The target is a six-bladed beta-propeller from Adineta steineri, and the sequence shown may be only part of the full protein.

Target: MDKHGFLYVSDIMKDEVRRWRMGEYNEGIIVAGGNGEGDQLSHPTFMFVDEDQTVYVSDWENKRIMKWRKDAKEGRIVAGGNGKGGNLSQLSGPEGIYVNDLGQIYVADAENHRVVRWCEGKEEGEIAVGGNGEENPLNGPVGLVLDDEGNLYVTNHWNHRIQKFEIIL

The site centers on the target's final strand, I162 to I168, and a neighboring surface that includes F46, V145, Y153 and T155. The starting binder, a 71-residue miniprotein, pairs its third strand with the former and lays a helix across the latter.

Starting binder: MYEFDPGPDSPTAQALAQMVAQYLDGHPNVVFDPDRFRVVEANDERIVIEEIETGERVEFPIDIFRIRLVQ

Co-folded model of the target and the binder:
Amino acid sequence: MDKHGFLYVSDIMKDEVRRWRMGEYNEGIIVAGGNGEGDQLSHPTFMFVDEDQTVYVSDWENKRIMKWRKDAKEGRIVAGGNGKGGNLSQLSGPEGIYVNDLGQIYVADAENHRVVRWCEGKEEGEIAVGGNGEENPLNGPVGLVLDDEGNLYVTNHWNHRIQKFEIIL
Amino acid sequence: MYEFDPGPDSPTAQALAQMVAQYLDGHPNVVFDPDRFRVVEANDERIVIEEIETGERVEFPIDIFRIRLVQ
Repeated sequence: MDKHGFLYVSDIMKDEVRRWRMGEYNEGIIVAGGNGEGDQLSHPTFMFVDEDQTVYVSDWENKRIMKWRKDAKEGRIVAGGNGKGGNLSQLSGPEGIYVNDLGQIYVADAENHRVVRWCEGKEEGEIAVGGNGEENPLNGPVGLVLDDEGNLYVTNHWNHRIQKFEIIL
Repeated sequence: MYEFDPGPDSPTAQALAQMVAQYLDGHPNVVFDPDRFRVVEANDERIVIEEIETGERVEFPIDIFRIRLVQ
């Protein structure tokens, strides 16, 4: 649900995201997927909707994050899409998405135990938290949120705790 | 040191509530419904969500990790 009173639902059976106005009893409107060559979703999981009703979707099976602007006919790849893997151009099991006011896209890359940050148009992301290392606090990150100070909050697959990550200089 | 304490009605607290709702249900389509649930506490220690009808509360502790830039 966004601030305009719309509900967004990912439909794994139809591989699309639909939008409803709260209280309407109809089929809704497709806002992502369901149409295009090259932008066909497969097993869409999480989504993020910004203030302009732009929809970002974790296209889980295709190992990428897709973006649809409001009323767009076709989606665009904004993260991943270079096969399953652990390098910085790849994702493996993308789940939660958060997009900040600067347009930076944070992705919970669950199977790589990391959160990666992407700027649109870049070939590679940057590790924000986790990844390979001797003291990785992440174990299958799923949900994520940022606050106004840039602190990152993460939920992991099997604990009932929120991890908050603050940057110290 | 500034401690984060946005209060339960802040956009950050509401976003955290949505994240927790999706986590507890295990489904990305779950929506935190403010007509049924409210955030009663959100600070550096925990977020607490209450079901309005029953008064029952769920608490999610927050573990703080400080990331040092290594150069």

All structures and binding effects here are computed, not measured. Each mutant is made from, and compared with, the baseline, meaning the best design so far. Substitutions are always in the binder.

What does P6G + D63K do? P6 sits in a loop with no lasting target contact, while D63, in the third strand, forms a salt bridge with the target's R161.

Result: Predicted binding is stronger, and this mutant becomes the baseline. G6 makes no lasting contact either. K63 keeps the backbone hydrogen bonds to the target's I162 and K164 but puts a positive charge beside R161, so the contacts do not explain the gain.

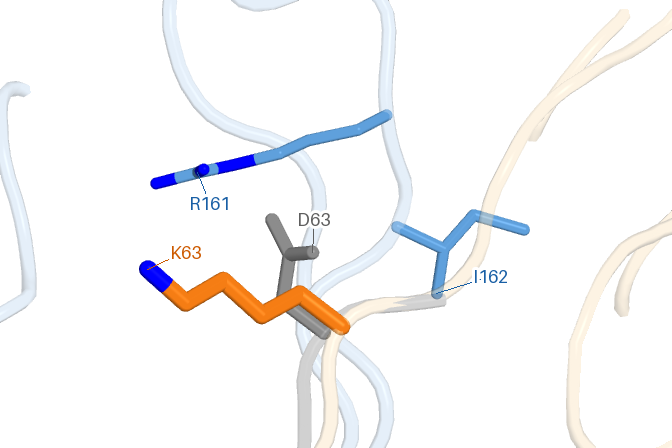
D63K beside the target's R161 and I162, with the old side chain in gray, the new one in orange and target residues in blue. In every panel, a dashed line is a polar contact in that particular model; the text goes by what most predictions agree on, which may be fewer bonds.

How does F60Y + L69I fare? Near opposite ends of the third strand, F60 rests against the target's H160, R161 and I162, and L69 against I167.

Result: The pair is predicted to be harmless, with no real gain, and the baseline stays. Y60 loses R161, while I69 adds contact with the target's L169 and a backbone hydrogen bond to I168. Both keep the general character of the old side chains.

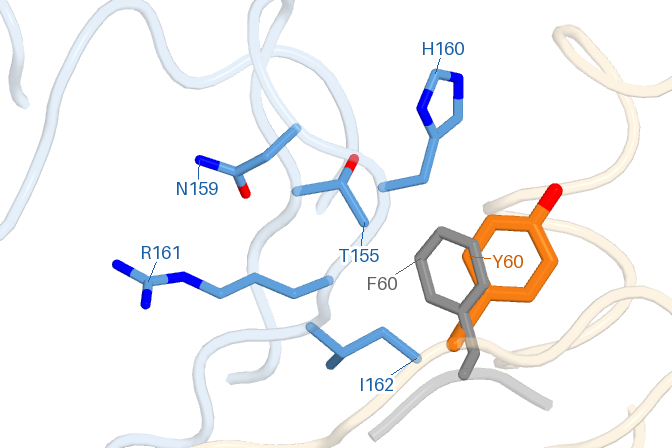
F60Y with the target's H160, R161 and I162.

What happens with Y23F? This helix tyrosine lies against the target's T155 and H160 and hydrogen-bonds to the backbone of N159.

Result: Predicted affinity is about level, so Y23 remains. F23 loses the hydrogen bond but keeps both neighbors and adds the target's H157, suggesting that the ring matters more than the hydroxyl.

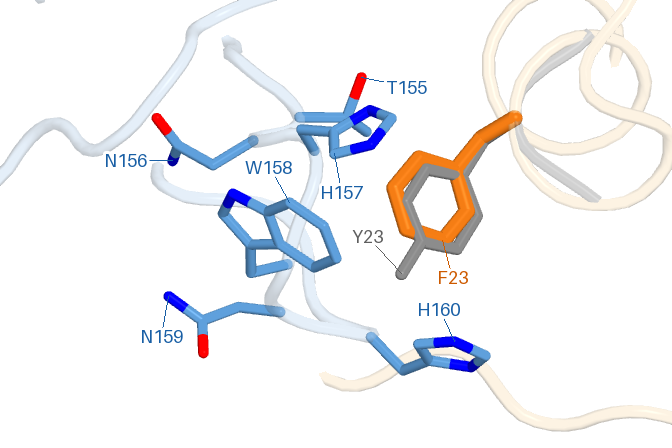
Y23F among the target's T155, H157, N159 and H160.

What about K63D + V70P? K63 lies against the target's like-charged R161, and V70, just past the third strand, has no consistent contact.

Result: The combination is computed to be favorable and becomes the baseline. D63 restores the salt bridge, P70's backbone hydrogen-bonds to the target's R117, and the binder's L69 now reaches R117 and A128. Proline may steady this end of the chain, though the substitutions cannot be credited separately.

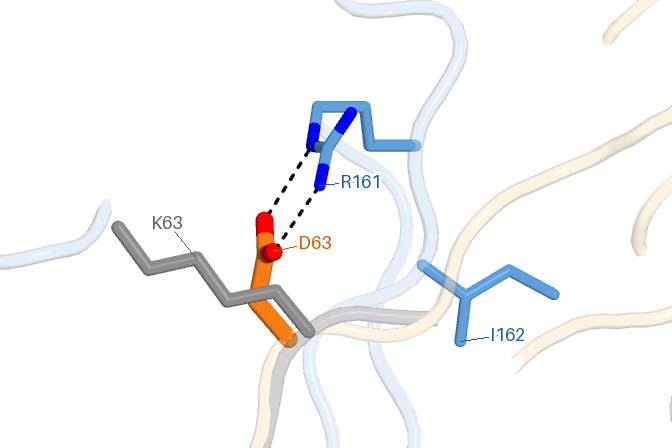
K63D next to the target's R161 and I162.

How does the interface respond to Y23I + D63F? Y23 contacts the target's T155 and H160 and hydrogen-bonds to the N159–H160 backbone, while D63 pairs with R161.

Result: Predicted affinity falls, and the mutant is dropped. I23 touches the target's F46 and V142 instead, F63 meets R161 without a salt bridge, and the binder's M19 loses Y153 and I162. Position 63 has done without that bridge before, so the missing ring at 23 is a plausible but unproven cause.

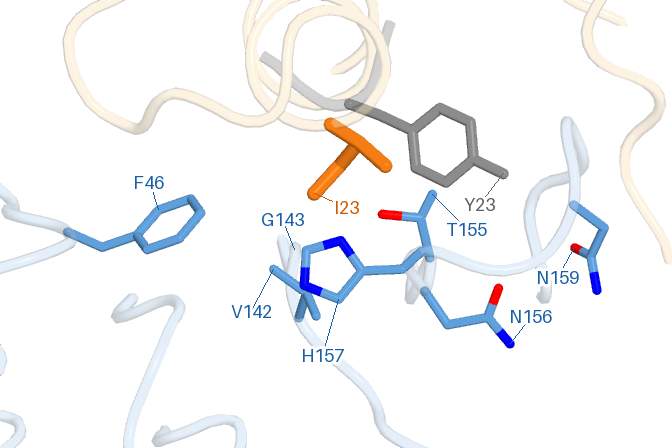
Y23I near the target's F46, V142, T155 and N159.

What does M19L change? From the helix, M19 reaches across the target's G143, L144, V145, Y153, T155 and I162.

Result: This substitution is predicted to be helpful and joins the baseline. L19 stays against G143, L144, Y153 and T155, although both it and the binder's V20 lose I162. The gain is not from added contacts; perhaps the less flexible leucine costs less to fix in place on this largely nonpolar patch.

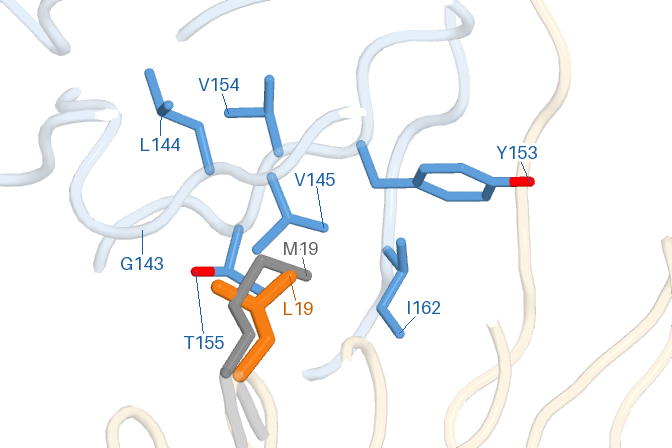
M19L over the target's G143, L144, V145, Y153, T155 and I162.

What comes of I47P + F60T? I47, in the second strand, only grazes the target's I162, while F60 covers H160, R161 and I162.

Result: Predicted binding is far weaker, and the mutant is discarded. No reliable bound arrangement emerges, so its contacts cannot be read. Proline could disrupt the binder's own sheet, and threonine offers much less surface than a ring; either might be responsible.

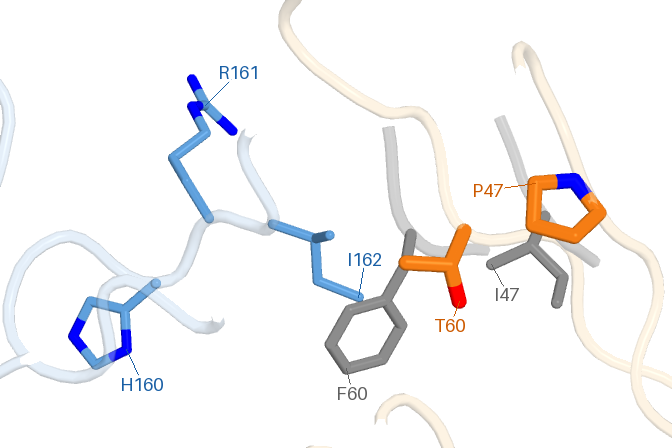
F60T and I47P, with the target's H160, R161 and I162.

What is the effect of D25G? D25 belongs to the helix and makes no persistent contact with the target.

Result: Predicted affinity rises, and G25 is carried forward. It makes no persistent contact either, so the interface offers no explanation. Glycine might ease the turn out of the helix.

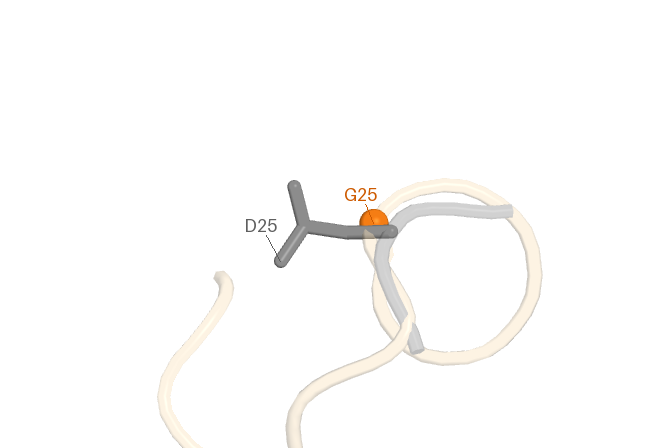
D25G, with no target residue close enough to draw.

Where does A15L + F65P lead? A15, in the helix, just brushes the target's V145. F65 sits against P137, Q163 and F165, and its backbone hydrogen-bonds to K164 and E166.

Result: The pair is computed to be strongly unfavorable and is set aside. L15 reaches the target's V145 and D147. P65 keeps its neighbors but loses the backbone bonds, and the binder's R66 loses its salt bridge to E166. Proline has no amide hydrogen to donate, so broken strand pairing is the likely cause, though L15 may contribute.

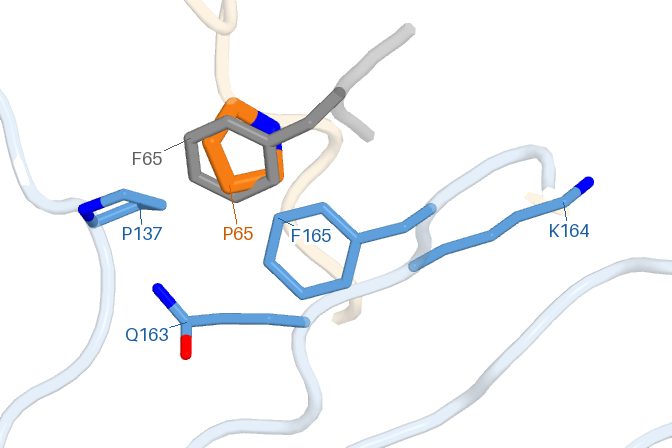
F65P with the target's P137, Q163, K164 and F165.

How does I67K behave? I67, in the third strand, nestles against the target's F165 and I167.

Result: Predicted binding is weaker, so isoleucine stays. K67 preserves the backbone bonds to the target's E166 and I168 and touches V129 and I167, but loses F165. A charged side chain probably suits this greasy patch poorly.

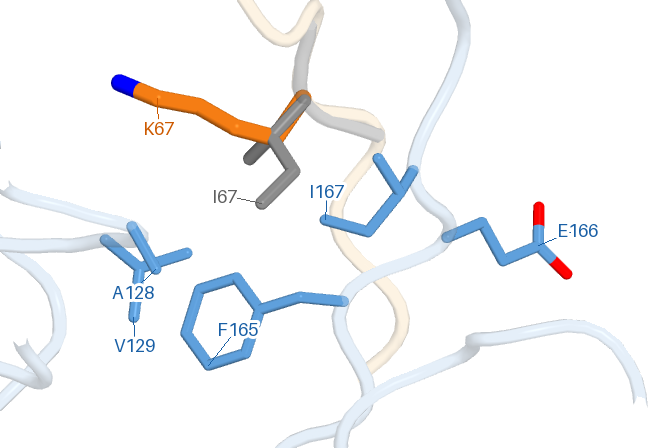
I67K near the target's V129, F165 and I167.

What happens with L69F? L69 fits among the target's R117, A128 and I167.

Result: The substitution is predicted to be harmful and is not kept. F69 loses A128, and the backbone bond from the binder's P70 to R117 disappears. The ring may be too bulky to sit where leucine does.

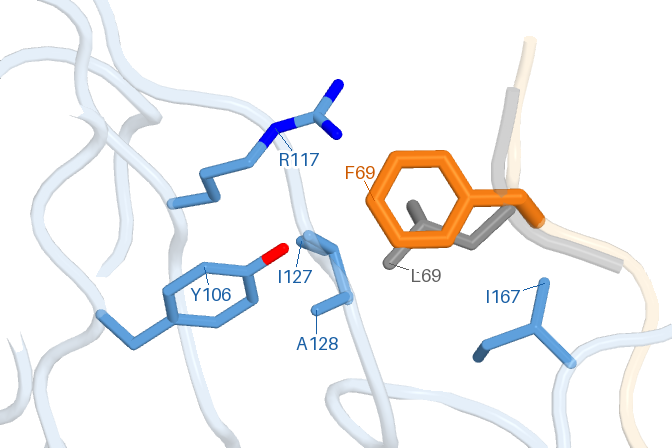
L69F among the target's R117, A128 and I167.

And L16F + L69M? L16, in the helix, leans on the target's Y153, while L69 touches R117, A128 and I167.

Result: Predicted affinity falls sharply, leaving the baseline in place. F16 still meets Y153, but M69 loses R117. The binder's T12, P28 and N29 lose Y153, T45 and V9 respectively, while other helix contacts appear. That hints at a shifted helix, but neither substitution can be singled out.

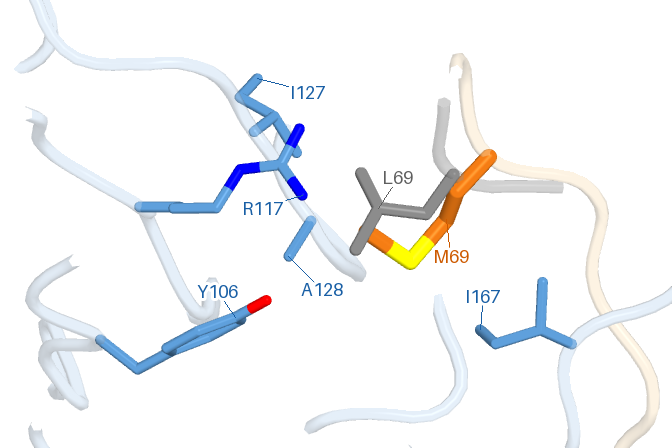
L69M with the target's R117, A128 and I167.

What does I64L do? I64, in the third strand, lies along the target's K164 and E166.

Result: Predicted binding is essentially unchanged, and I64 stays. Leucine touches the same residues, so either shape seems able to cover the nonpolar stems of these charged side chains.

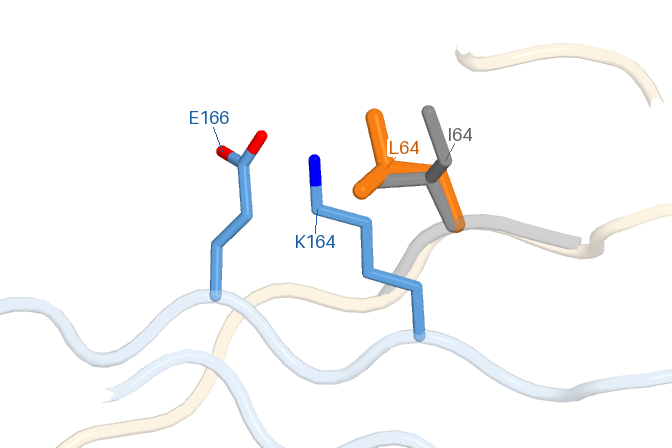
I64L alongside the target's K164 and E166.

How about D63E + Q71R? D63 has its salt bridge with the target's R161, and the terminal Q71 only skims Q104, R117 and L169.

Result: The change is computed to be neutral and is not adopted. E63 loses the bridge but keeps its backbone bonds, and R71 remains peripheral. As with K63, the bridge appears dispensable.

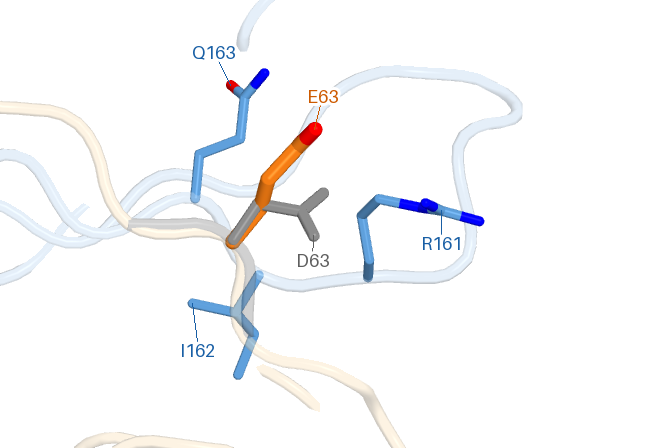
D63E near the target's R161, I162 and Q163.

What follows from F65Y + I67V? Both residues contact the target's F165, with F65 also meeting P137 and Q163, and I67 meeting I167.

Result: Together they are predicted to be harmless but no better, so the baseline holds. Both keep their neighbors and backbone bonds, and Y65 adds a hydrogen bond to Q163. Retaining a ring and a branched nonpolar side chain seems sufficient.

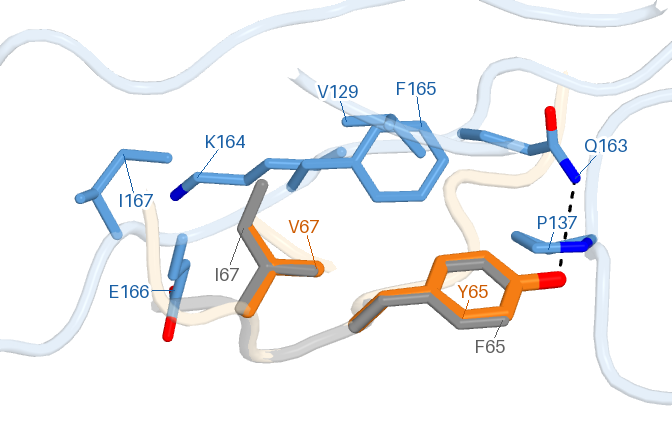
F65Y and I67V against the target's P137, Q163, F165 and I167.

What does N29P + F65I bring? N29, in the loop after the helix, touches the target's V9 and hydrogen-bonds to S10, while F65 contacts P137, Q163 and F165.

Result: Predicted binding is much weaker, and the mutant is rejected. P29 loses the S10 bonds and takes over the contacts of the binder's P28 with T45 and F46. I65 keeps the strand pairing but no longer reaches P137. The rearranged loop, the missing ring or both could be responsible.

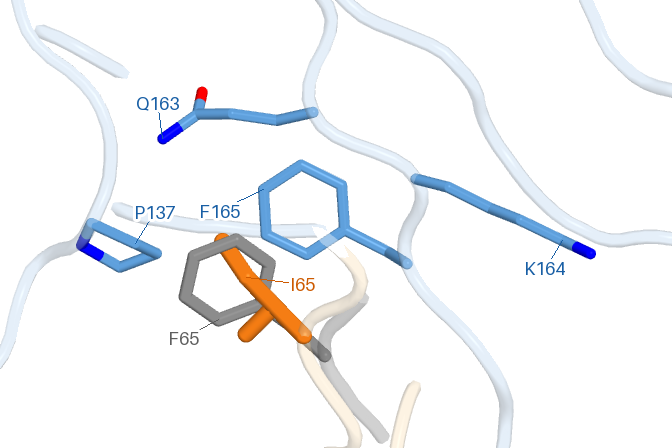
F65I with the target's P137, Q163 and F165.

The best design overall carries P6G + M19L + D25G + V70P, with position 63 back at aspartate. Its predicted binding is far stronger than the starting binder's, and its interface is modelled with confidence.

Final binder: MYEFDGGPDSPTAQALAQLVAQYLGGHPNVVFDPDRFRVVEANDERIVIEEIETGERVEFPIDIFRIRLPQ

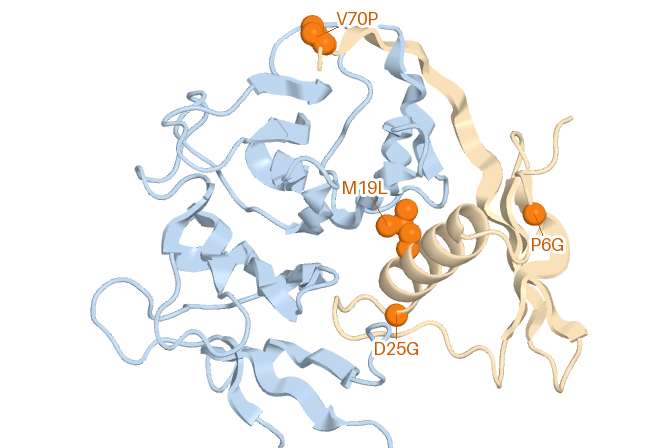
The final complex, with the target in pale blue, the binder in pale orange and side chains that differ from the start as orange spheres.

For this target, the predictions favor a binder strand, residues 61 to 67, whose backbone pairs with the target's I162 to I168. Along that edge they favor aromatic rings at 60 and 65, a branched nonpolar residue at 64 and 67, and leucine at 69 followed by proline. Position 63 is more permissive about charge.

On the helix, they favor leucine at 19 over the target's G143, L144, Y153 and T155, and a ring at 23 beside H160. The best design also keeps N29 bonded to the target's S10 and has glycine at 25, away from the interface.

The predictions disfavor lysine at 67 and phenylalanine at 69. Proline at 29, 47 or 65, loss of the ring at 23, 60 or 65, and L16F + L69M also look worth avoiding, though that evidence comes only from paired substitutions.